The target is the Rieske iron-sulfur subunit of the cytochrome bc1 complex from an unclassified Pseudonocardia, possibly a single domain of it: MPAGLTAVDDVPVGGGRVFAEQRVVVTRPDANTVLAFDATCPHQGCLVDQVSRAGISCPCHGSLFAVSDGAPLDGPARAPLTSRPVRVESGQVVLA

The starting binder is a nanobody of 118 residues: EVQLVESGGGVVQPGRSLRLSCAASGFTISDGWMHWVRQAPGKGLEWIGNIFDDGDTLYNPSLKSLVTISRDDSTNTLYLQMNSLRAEDTAIYYCARFRGGPKAVGYWGKGTLVTVSS

The two are predicted to dock like this:
Amino acid sequence: MPAGLTAVDDVPVGGGRVFAEQRVVVTRPDANTVLAFDATCPHQGCLVDQVSRAGISCPCHGSLFAVSDGAPLDGPARAPLTSRPVRVESGQVVLA
Amino acid sequence: EVQLVESGGGVVQPGRSLRLSCAASGFTISDGWMHWVRQAPGKGLEWIGNIFDDGDTLYNPSLKSLVTISRDDSTNTLYLQMNSLRAEDTAIYYCARFRGGPKAVGYWGKGTLVTVSS
Repeated sequence: MPAGLTAVDDVPVGGGRVFAEQRVVVTRPDANTVLAFDATCPHQGCLVDQVSRAGISCPCHGSLFAVSDGAPLDGPARAPLTSRPVRVESGQVVLA
Repeated sequence: EVQLVESGGGVVQPGRSLRLSCAASGFTISDGWMHWVRQAPGKGLEWIGNIFDDGDTLYNPSLKSLVTISRDDSTNTLYLQMNSLRAEDTAIYYCARFRGGPKAVGYWGKGTLVTVSS
């Protein structure tokens, strides 16, 4: 079985975690939902570095993206984060 | 003082169209991005789309053929046009600005209820 990226319980509900080496951000919009996105900001290729109640933040120019679907909430990036397939196996978040 | 006030909701029959308005005060809507989101009964928030500061738009792919976002800068008003309404479009509709100026503080309206029912 492929190794998990992280335990689901290590991802805050309503928030998320950035995995810089894998270039992935994992989010939990609610307790029963786990999503993942490519952490590459579509503006100029910086990695997003923080997930808060305001969303997923890129540190280079301040782009903000939605936890729920990666939609661009504030610029300069105007494209959504790219979705990455993800599943939960035995309490672990696994990139598909 | 920042205020967003949605209006135009109500009961509408399936297949009909409806235009919602969002009157903004305390800031200029064209200086940033404005968004429409909705929340159906018992569901989470769903992003509908936005209008950028230069007037371009981006839509949730699942809704893009059914909705149009526009604004009138002279009245500082944001609009959502919805066509071919379905029962699943029943929701409270909010306009929002997720960040304004240097404070990075989001603003939401109180919402306007749309009920699609025969």

The site is mostly loops, notably target Ala71 to Arg78, with Ala54 and the strand residues Gly62 and Leu64 nearby. Initially, the binder's CDR1 lies along target Pro72 to Gly75, CDR2 meets Pro72 and Arg78, and CDR3 reaches Gly62, Leu64, Leu73 and Asp74. Numbering runs sequentially along each chain and follows no antibody scheme.

All structures and binding outcomes here are computed, not measured. Each design is compared with its parent, the best design so far.

## Design 1: W33R

Mutant W33R has diminished predicted binding. In the parent, Trp33 of CDR1 spreads its ring across target Pro72 to Gly75 and Arg78. Arginine hydrogen-bonds to the backbone of target Pro72, Gly75 and Ala77, and binder Phe98 and Ala104 gain contact with target Leu64, but the packing against Gly75 and Arg78 goes. The new bonds apparently cannot replace a broad aromatic surface, and Trp33 stays.

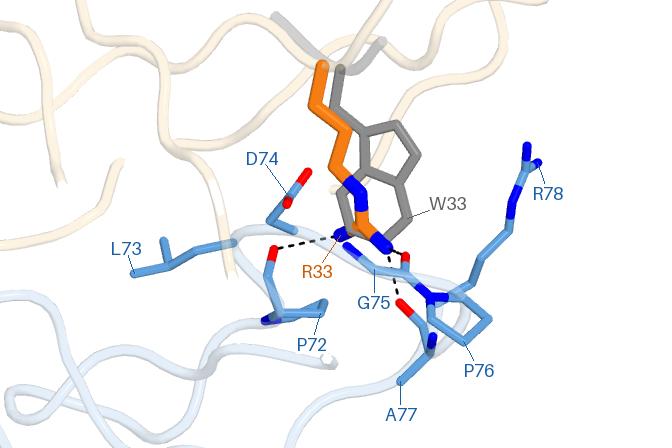
W33R beside target Pro72 to Arg78, with the old side chain gray, the new one orange and target residues blue. Here and below, any dashes link polar atoms that lie close in one sampled model; the text goes by what most predictions agree on, which may be fewer bonds.

## Design 2: F98E

If the binder takes on F98E, its engagement with the target is predicted to be severely impaired. Phe98 in CDR3 rests against target Leu73, whereas the glutamate variant cannot be placed reliably. A likely reason is that a charged carboxylate makes a poor partner for leucine.

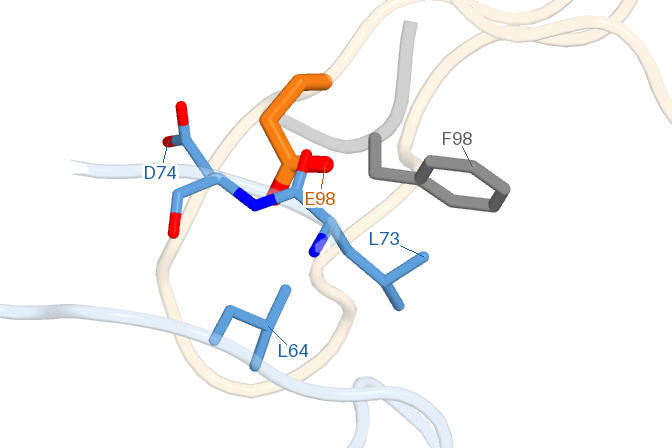
F98E laid onto the parent's pose, with target Leu64, Leu73 and Asp74.

## Design 3: F52I

The F52I variant's predicted affinity decreases. Phe52 in CDR2 lies against target Arg78, and with isoleucine the binding geometry is uncertain. An aromatic face can attract arginine's flat, positive end, so hydrophobicity alone may be insufficient here.

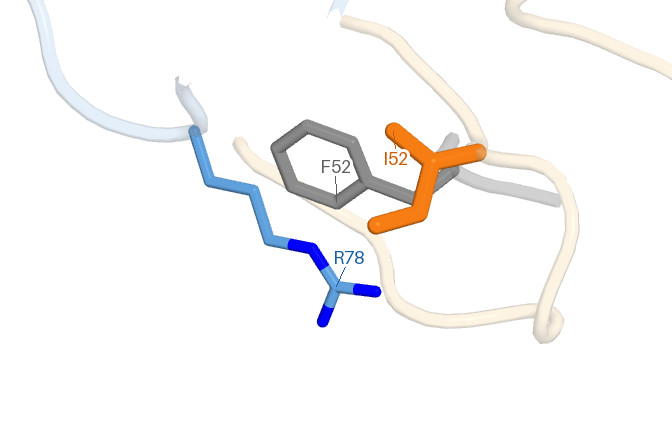
F52I beside target Arg78.

## Design 4: N50M

Binding is computed for N50M, and the mutation helps. Asn50 in CDR2 only grazes target Pro72, and methionine makes no lasting target contact. Elsewhere, binder Ala104 gains packing against target Leu64, but the contacts at position 50 do not explain the improvement. This design becomes the parent.

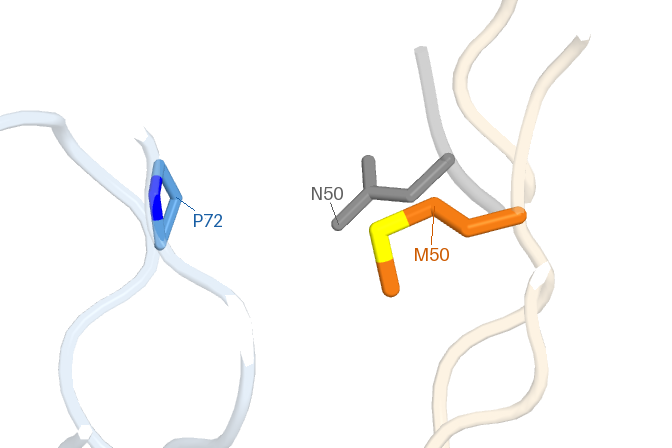
N50M near target Pro72.

## Design 5: G101T

The binder receives G101T, and the predicted outcome is a steep decline. Gly101 in CDR3 brushes target Gln50, Ser57 and Gly62, while the threonine variant has no dependable placement. No contact accounts for the loss in this parent, which keeps its glycine.

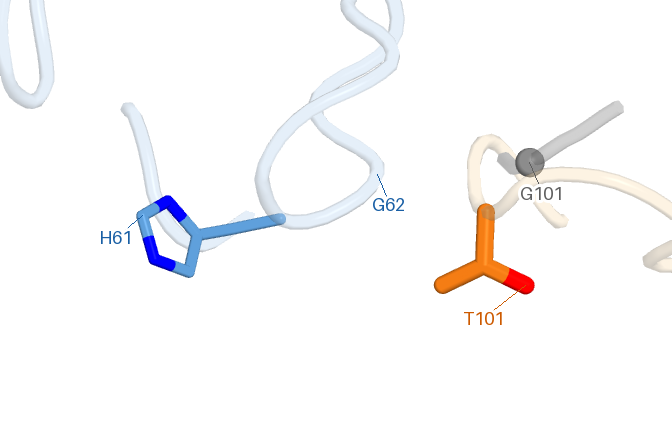
G101T near target His61 and Gly62.

## Design 6: W33Y, D53E, V105E

In the mutant carrying W33Y, D53E and V105E, predicted binding is roughly preserved. Tyr33 still covers target Leu73 to Gly75, trading packing on Pro72, Ala77 and Arg78 for hydrogen bonds to the backbone of Pro76 and Ala77. Glu53 in CDR2 keeps the aspartate's salt bridge to target Arg78, and position 105 in CDR3 remains at the fringe of target Ala54. Retaining a ring and an acid plausibly explains the tolerance. The parent is unchanged.

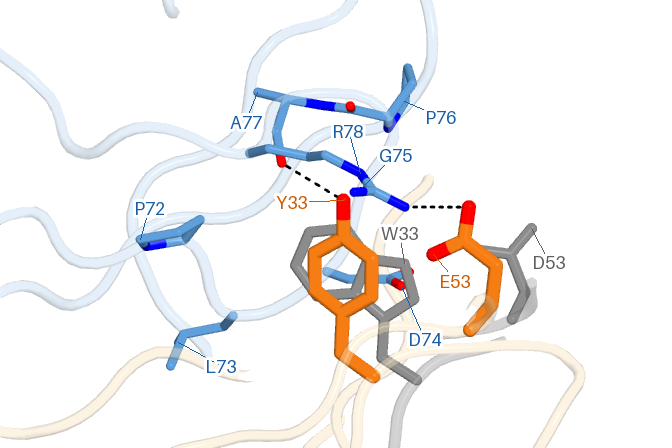
W33Y and D53E along target Pro72 to Arg78.

## Design 7: D56E

If the binder takes on D56E, its engagement is expected to stay about the same. Asp56 in CDR2 hardly reaches target Arg78, while the longer glutamate forms a salt bridge with it. Binder Asp53 and Asp54 already pair with that arginine, so another acid may add little. The mutation is not adopted here.

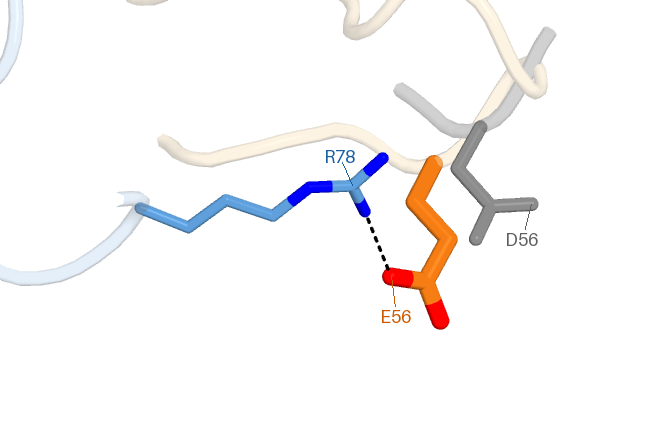
D56E beside target Arg78.

## Design 8: W33R, F52D, D53E

With W33R, F52D and D53E, modelled affinity falls sharply. The binder shifts, and Arg33 pairs with target Asp74 in place of tryptophan's wide coverage of the loop. Binder positions 52 and 53 lose their hold on target Arg78, and even the unmutated Asp54 loses its salt bridge. The new charge pair seems poor compensation, though no single mutation can be blamed.

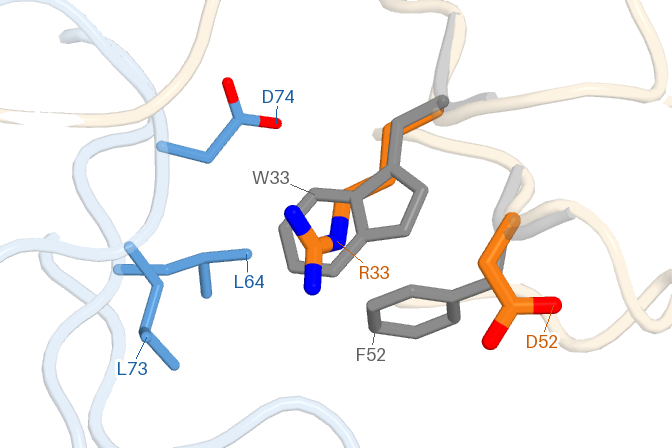
W33R and F52D with target Leu64, Leu73 and Asp74, the parent laid onto the new pose.

## Design 9: W33F, F52K, D56A

Evaluated together, W33F, F52K and D56A greatly hurt predicted binding. No trustworthy pose emerges, so we reason from the parent. Phenylalanine offers the target loop a smaller ring than Trp33, lysine puts a positive charge where Phe52 meets target Arg78, and alanine removes a nearby acid. Each could contribute.

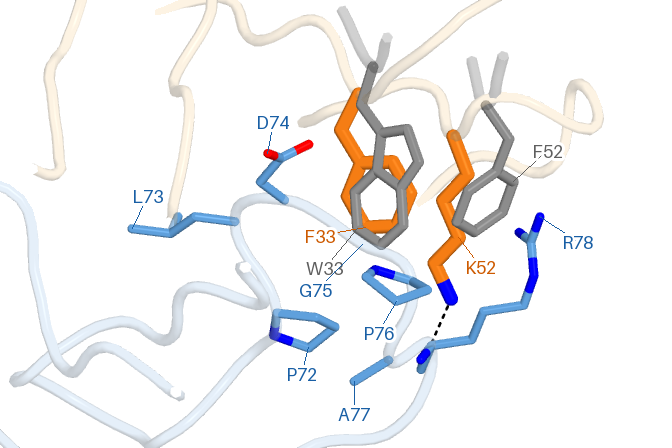
W33F and F52K with target Pro72 to Arg78.

## Design 10: G106A

The change is G106A, and the predicted outcome is an improvement. This CDR3 position makes only glancing contact with target Ala54 before and after, so the contacts offer little explanation. Alanine is less flexible than glycine and may steady the loop. The new parent carries Met50 and Ala106.

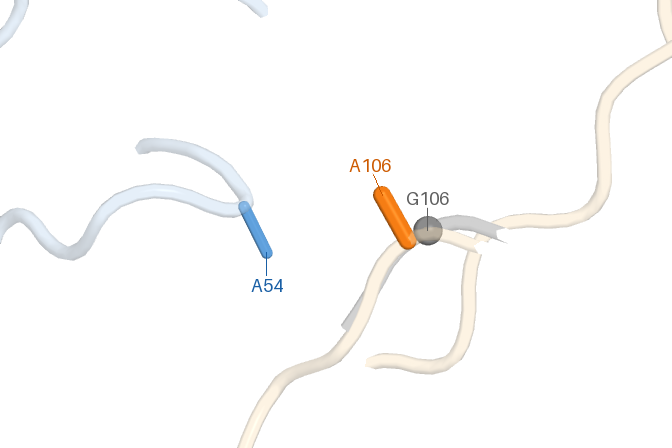
G106A near target Ala54.

## Design 11: H35L, F98I, A106T

The mutant with H35L, F98I and A106T shows greatly diminished computed binding. In the parent, His35 of CDR1 touches target Leu73 and hydrogen-bonds to its backbone, Phe98 covers target Leu64 and Leu73, and Ala106 skims target Ala54. The variant's placement is unresolved. Leucine's side chain cannot make that hydrogen bond and isoleucine lacks the ring, so a weaker grip on Leu73 is plausible, although Thr106 may also matter.

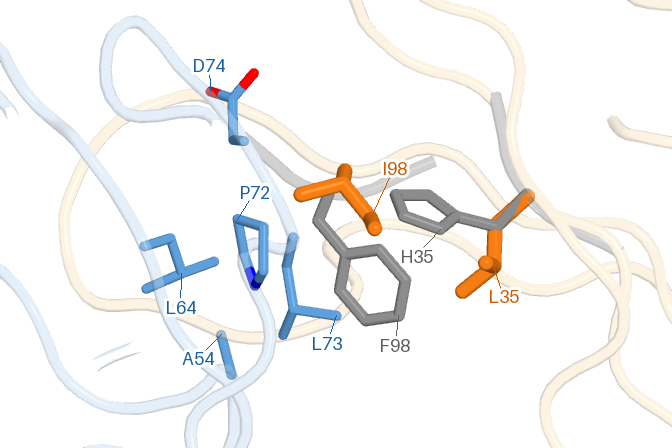
F98I and H35L laid onto the parent's pose, with target Ala54, Leu64 and Pro72 to Asp74.

## Design 12: G101T

If the present parent takes on G101T, its engagement is predicted to be about the same. Threonine settles against target Gly62, which glycine only brushes. The same mutation is very costly in design 5, whose parent differs only in having Gly106, suggesting that its effect depends on the rest of CDR3. The parent is retained.

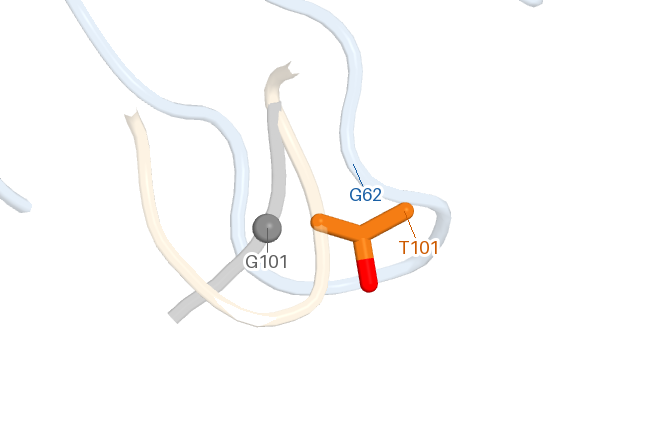
G101T beside target Gly62.

## Design 13: H35V, D53E, R99Y

Predicted affinity drops steeply for the H35V, D53E and R99Y variant. Val35 loses the hydrogen bond and most of the contact with target Leu73, and Glu53 fails to keep the salt bridge to target Arg78. In CDR3, Arg99 has only marginal contact with target Leu64 and Asp74 in this parent, as does its replacement. A new backbone hydrogen bond between binder Gly101 and target Gly62 does not rescue the design. Since D53E is tolerated in design 6, losing His35 is a reasonable suspect, but it is not isolated.

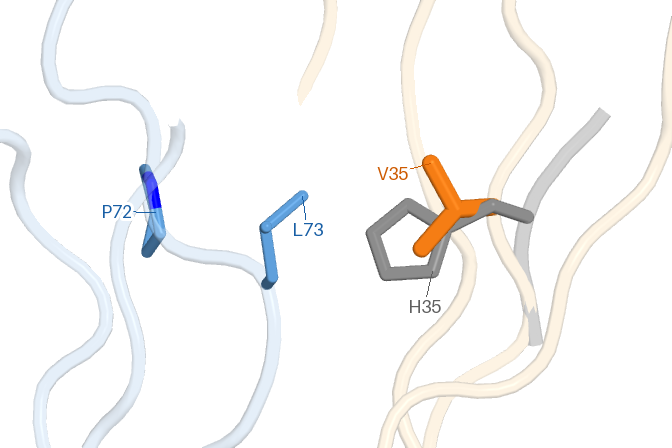
H35V beside target Pro72 and Leu73.

## Design 14: M50N, D56E, G101T

Binding is modelled for M50N, D56E and G101T, which together help. The restored Asn50 grazes target Pro72, Glu56 only skims target Arg78 as aspartate does, and Thr101 rests on target Gly62. Binder Trp47 in the framework and Leu58 in CDR2 regain their starting contacts with target Ala71 and Pro72, respectively.

Neither D56E nor G101T helps alone in earlier parents, and Met50 is preferred in design 4, so the gain seems to belong to the combination, perhaps through better seating. The parent now carries Asn50, Glu56, Thr101 and Ala106.

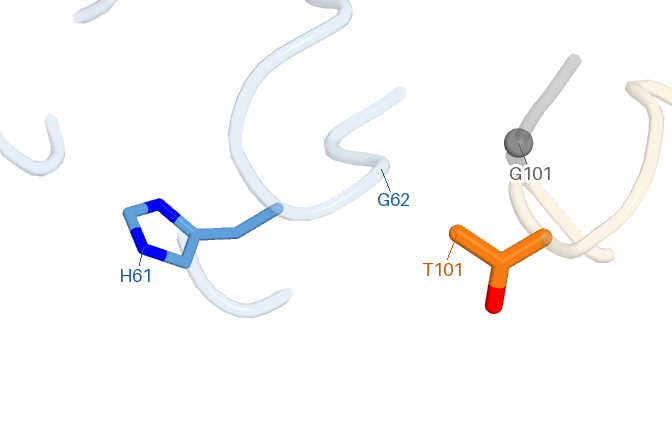
G101T with target His61 and Gly62.

## Design 15: F52D

F52D is introduced, and the computed outcome is a decline. Asp52 forms a salt bridge with target Arg78 in place of the ring's packing. Meanwhile, binder Trp47, Leu58 and Phe98 lose contact with target Ala71, Pro72 and Leu64, respectively. The ring may help position the whole binder in a way that a complementary charge does not.

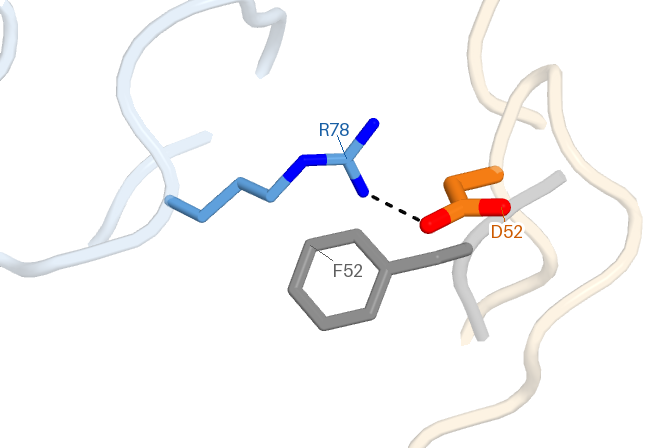
F52D beside target Arg78.

## Design 16: W33Y, F98W, V105L

For the mutant combining W33Y, F98W and V105L, expected binding is much diminished. Tyr33 again exchanges packing on target Pro72 and Arg78 for hydrogen bonds to the backbone of Pro76 and Ala77. Trp98 keeps target Leu64 and Leu73, and also touches Ala54 and bonds to its backbone. Leu105, like valine, scarcely reaches target Ala54. These contacts do not explain so large a loss, though the bulkier ring at 98 may be hard to accommodate.

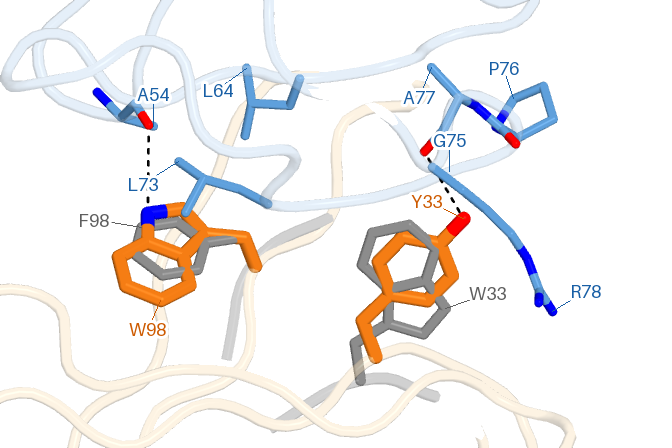
W33Y and F98W with target Ala54, Leu64, Leu73 and Gly75 to Arg78.

## Design 17: L58W, F98W, T101I

If the binder takes on L58W, F98W and T101I, its engagement is predicted to be impaired. Position 58 moves from target Pro72 to Arg78, Trp98 keeps target Leu64 and Leu73, and Ile101 reaches target His61 as well as Gly62. Binder Trp33 gains target Ala77, while binder Trp47 loses Ala71. Leaving Ala71 and Pro72 may be the cost, or Trp98 may be, since design 16 shares it.

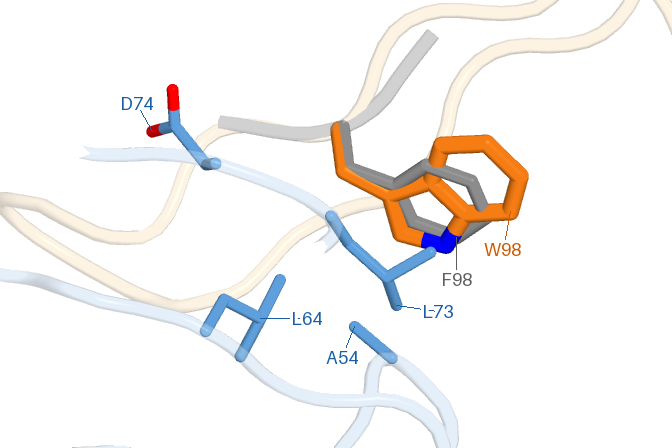
F98W with target Ala54, Leu64, Leu73 and Asp74.

## Design 18: V105I

The V105I variant's predicted affinity is essentially maintained. Either side chain only grazes target Ala54, so the extra carbon probably has little to act on. Val105 stays.

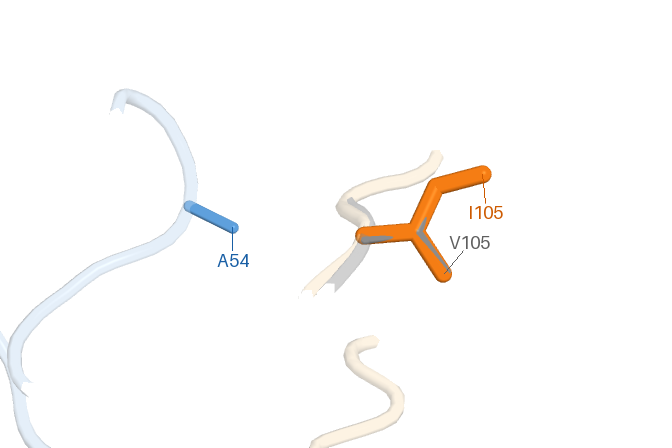
V105I near target Ala54.

## The resulting binder

The best overall is design 14: EVQLVESGGGVVQPGRSLRLSCAASGFTISDGWMHWVRQAPGKGLEWIGNIFDDGETLYNPSLKSLVTISRDDSTNTLYLQMNSLRAEDTAIYYCARFRGTPKAVAYWGKGTLVTVSS

It differs from the start by D56E, G101T and G106A and is predicted to bind far better, with moderate confidence in the modelled interface. In the final model, binder Ala106 rests against target Ala54, Trp47 reaches target Asp69 as well as Ala71, and the backbones of binder Gly44 and Gly100 hydrogen-bond to target Asp30 and Asp74, respectively.

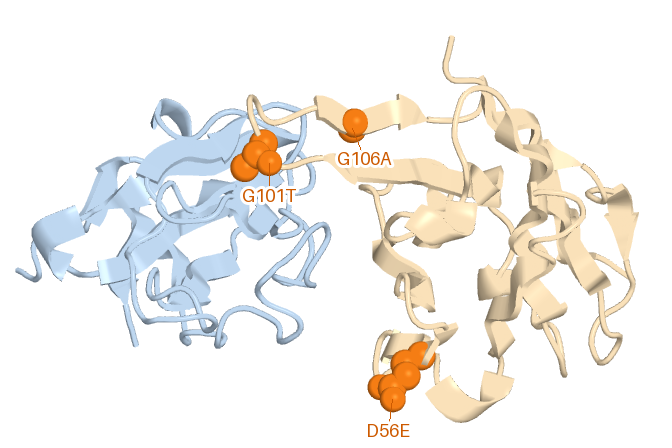
The final complex, with the target pale blue, the binder pale orange and side chains that differ from the start as orange spheres.

## What the target wants

The predictions favor a binder that covers the target loop from Ala71 to Arg78. This calls for a broad aromatic at binder position 33, with tryptophan the safest choice, histidine at 35 to bond to the backbone of target Leu73, and phenylalanine at 98 against target Leu64 and Leu73. Target Arg78 is best met by binder Phe52 with acids at 53 and 54, while binder Trp47 and Leu58 cover target Ala71 and Pro72.

The predicted gains come at the margins, from alanine at binder position 106 and then Thr101 together with Asn50 and Glu56. Thr101 depends on its background, whereas position 105 tolerates some variation. The predictions disfavor arginine at 33, charged or aliphatic replacements for Phe52 and Phe98, and the combinations that remove His35 or put tryptophan at 98. Above all, they argue against giving up an aromatic ring to gain a salt bridge or hydrogen bond.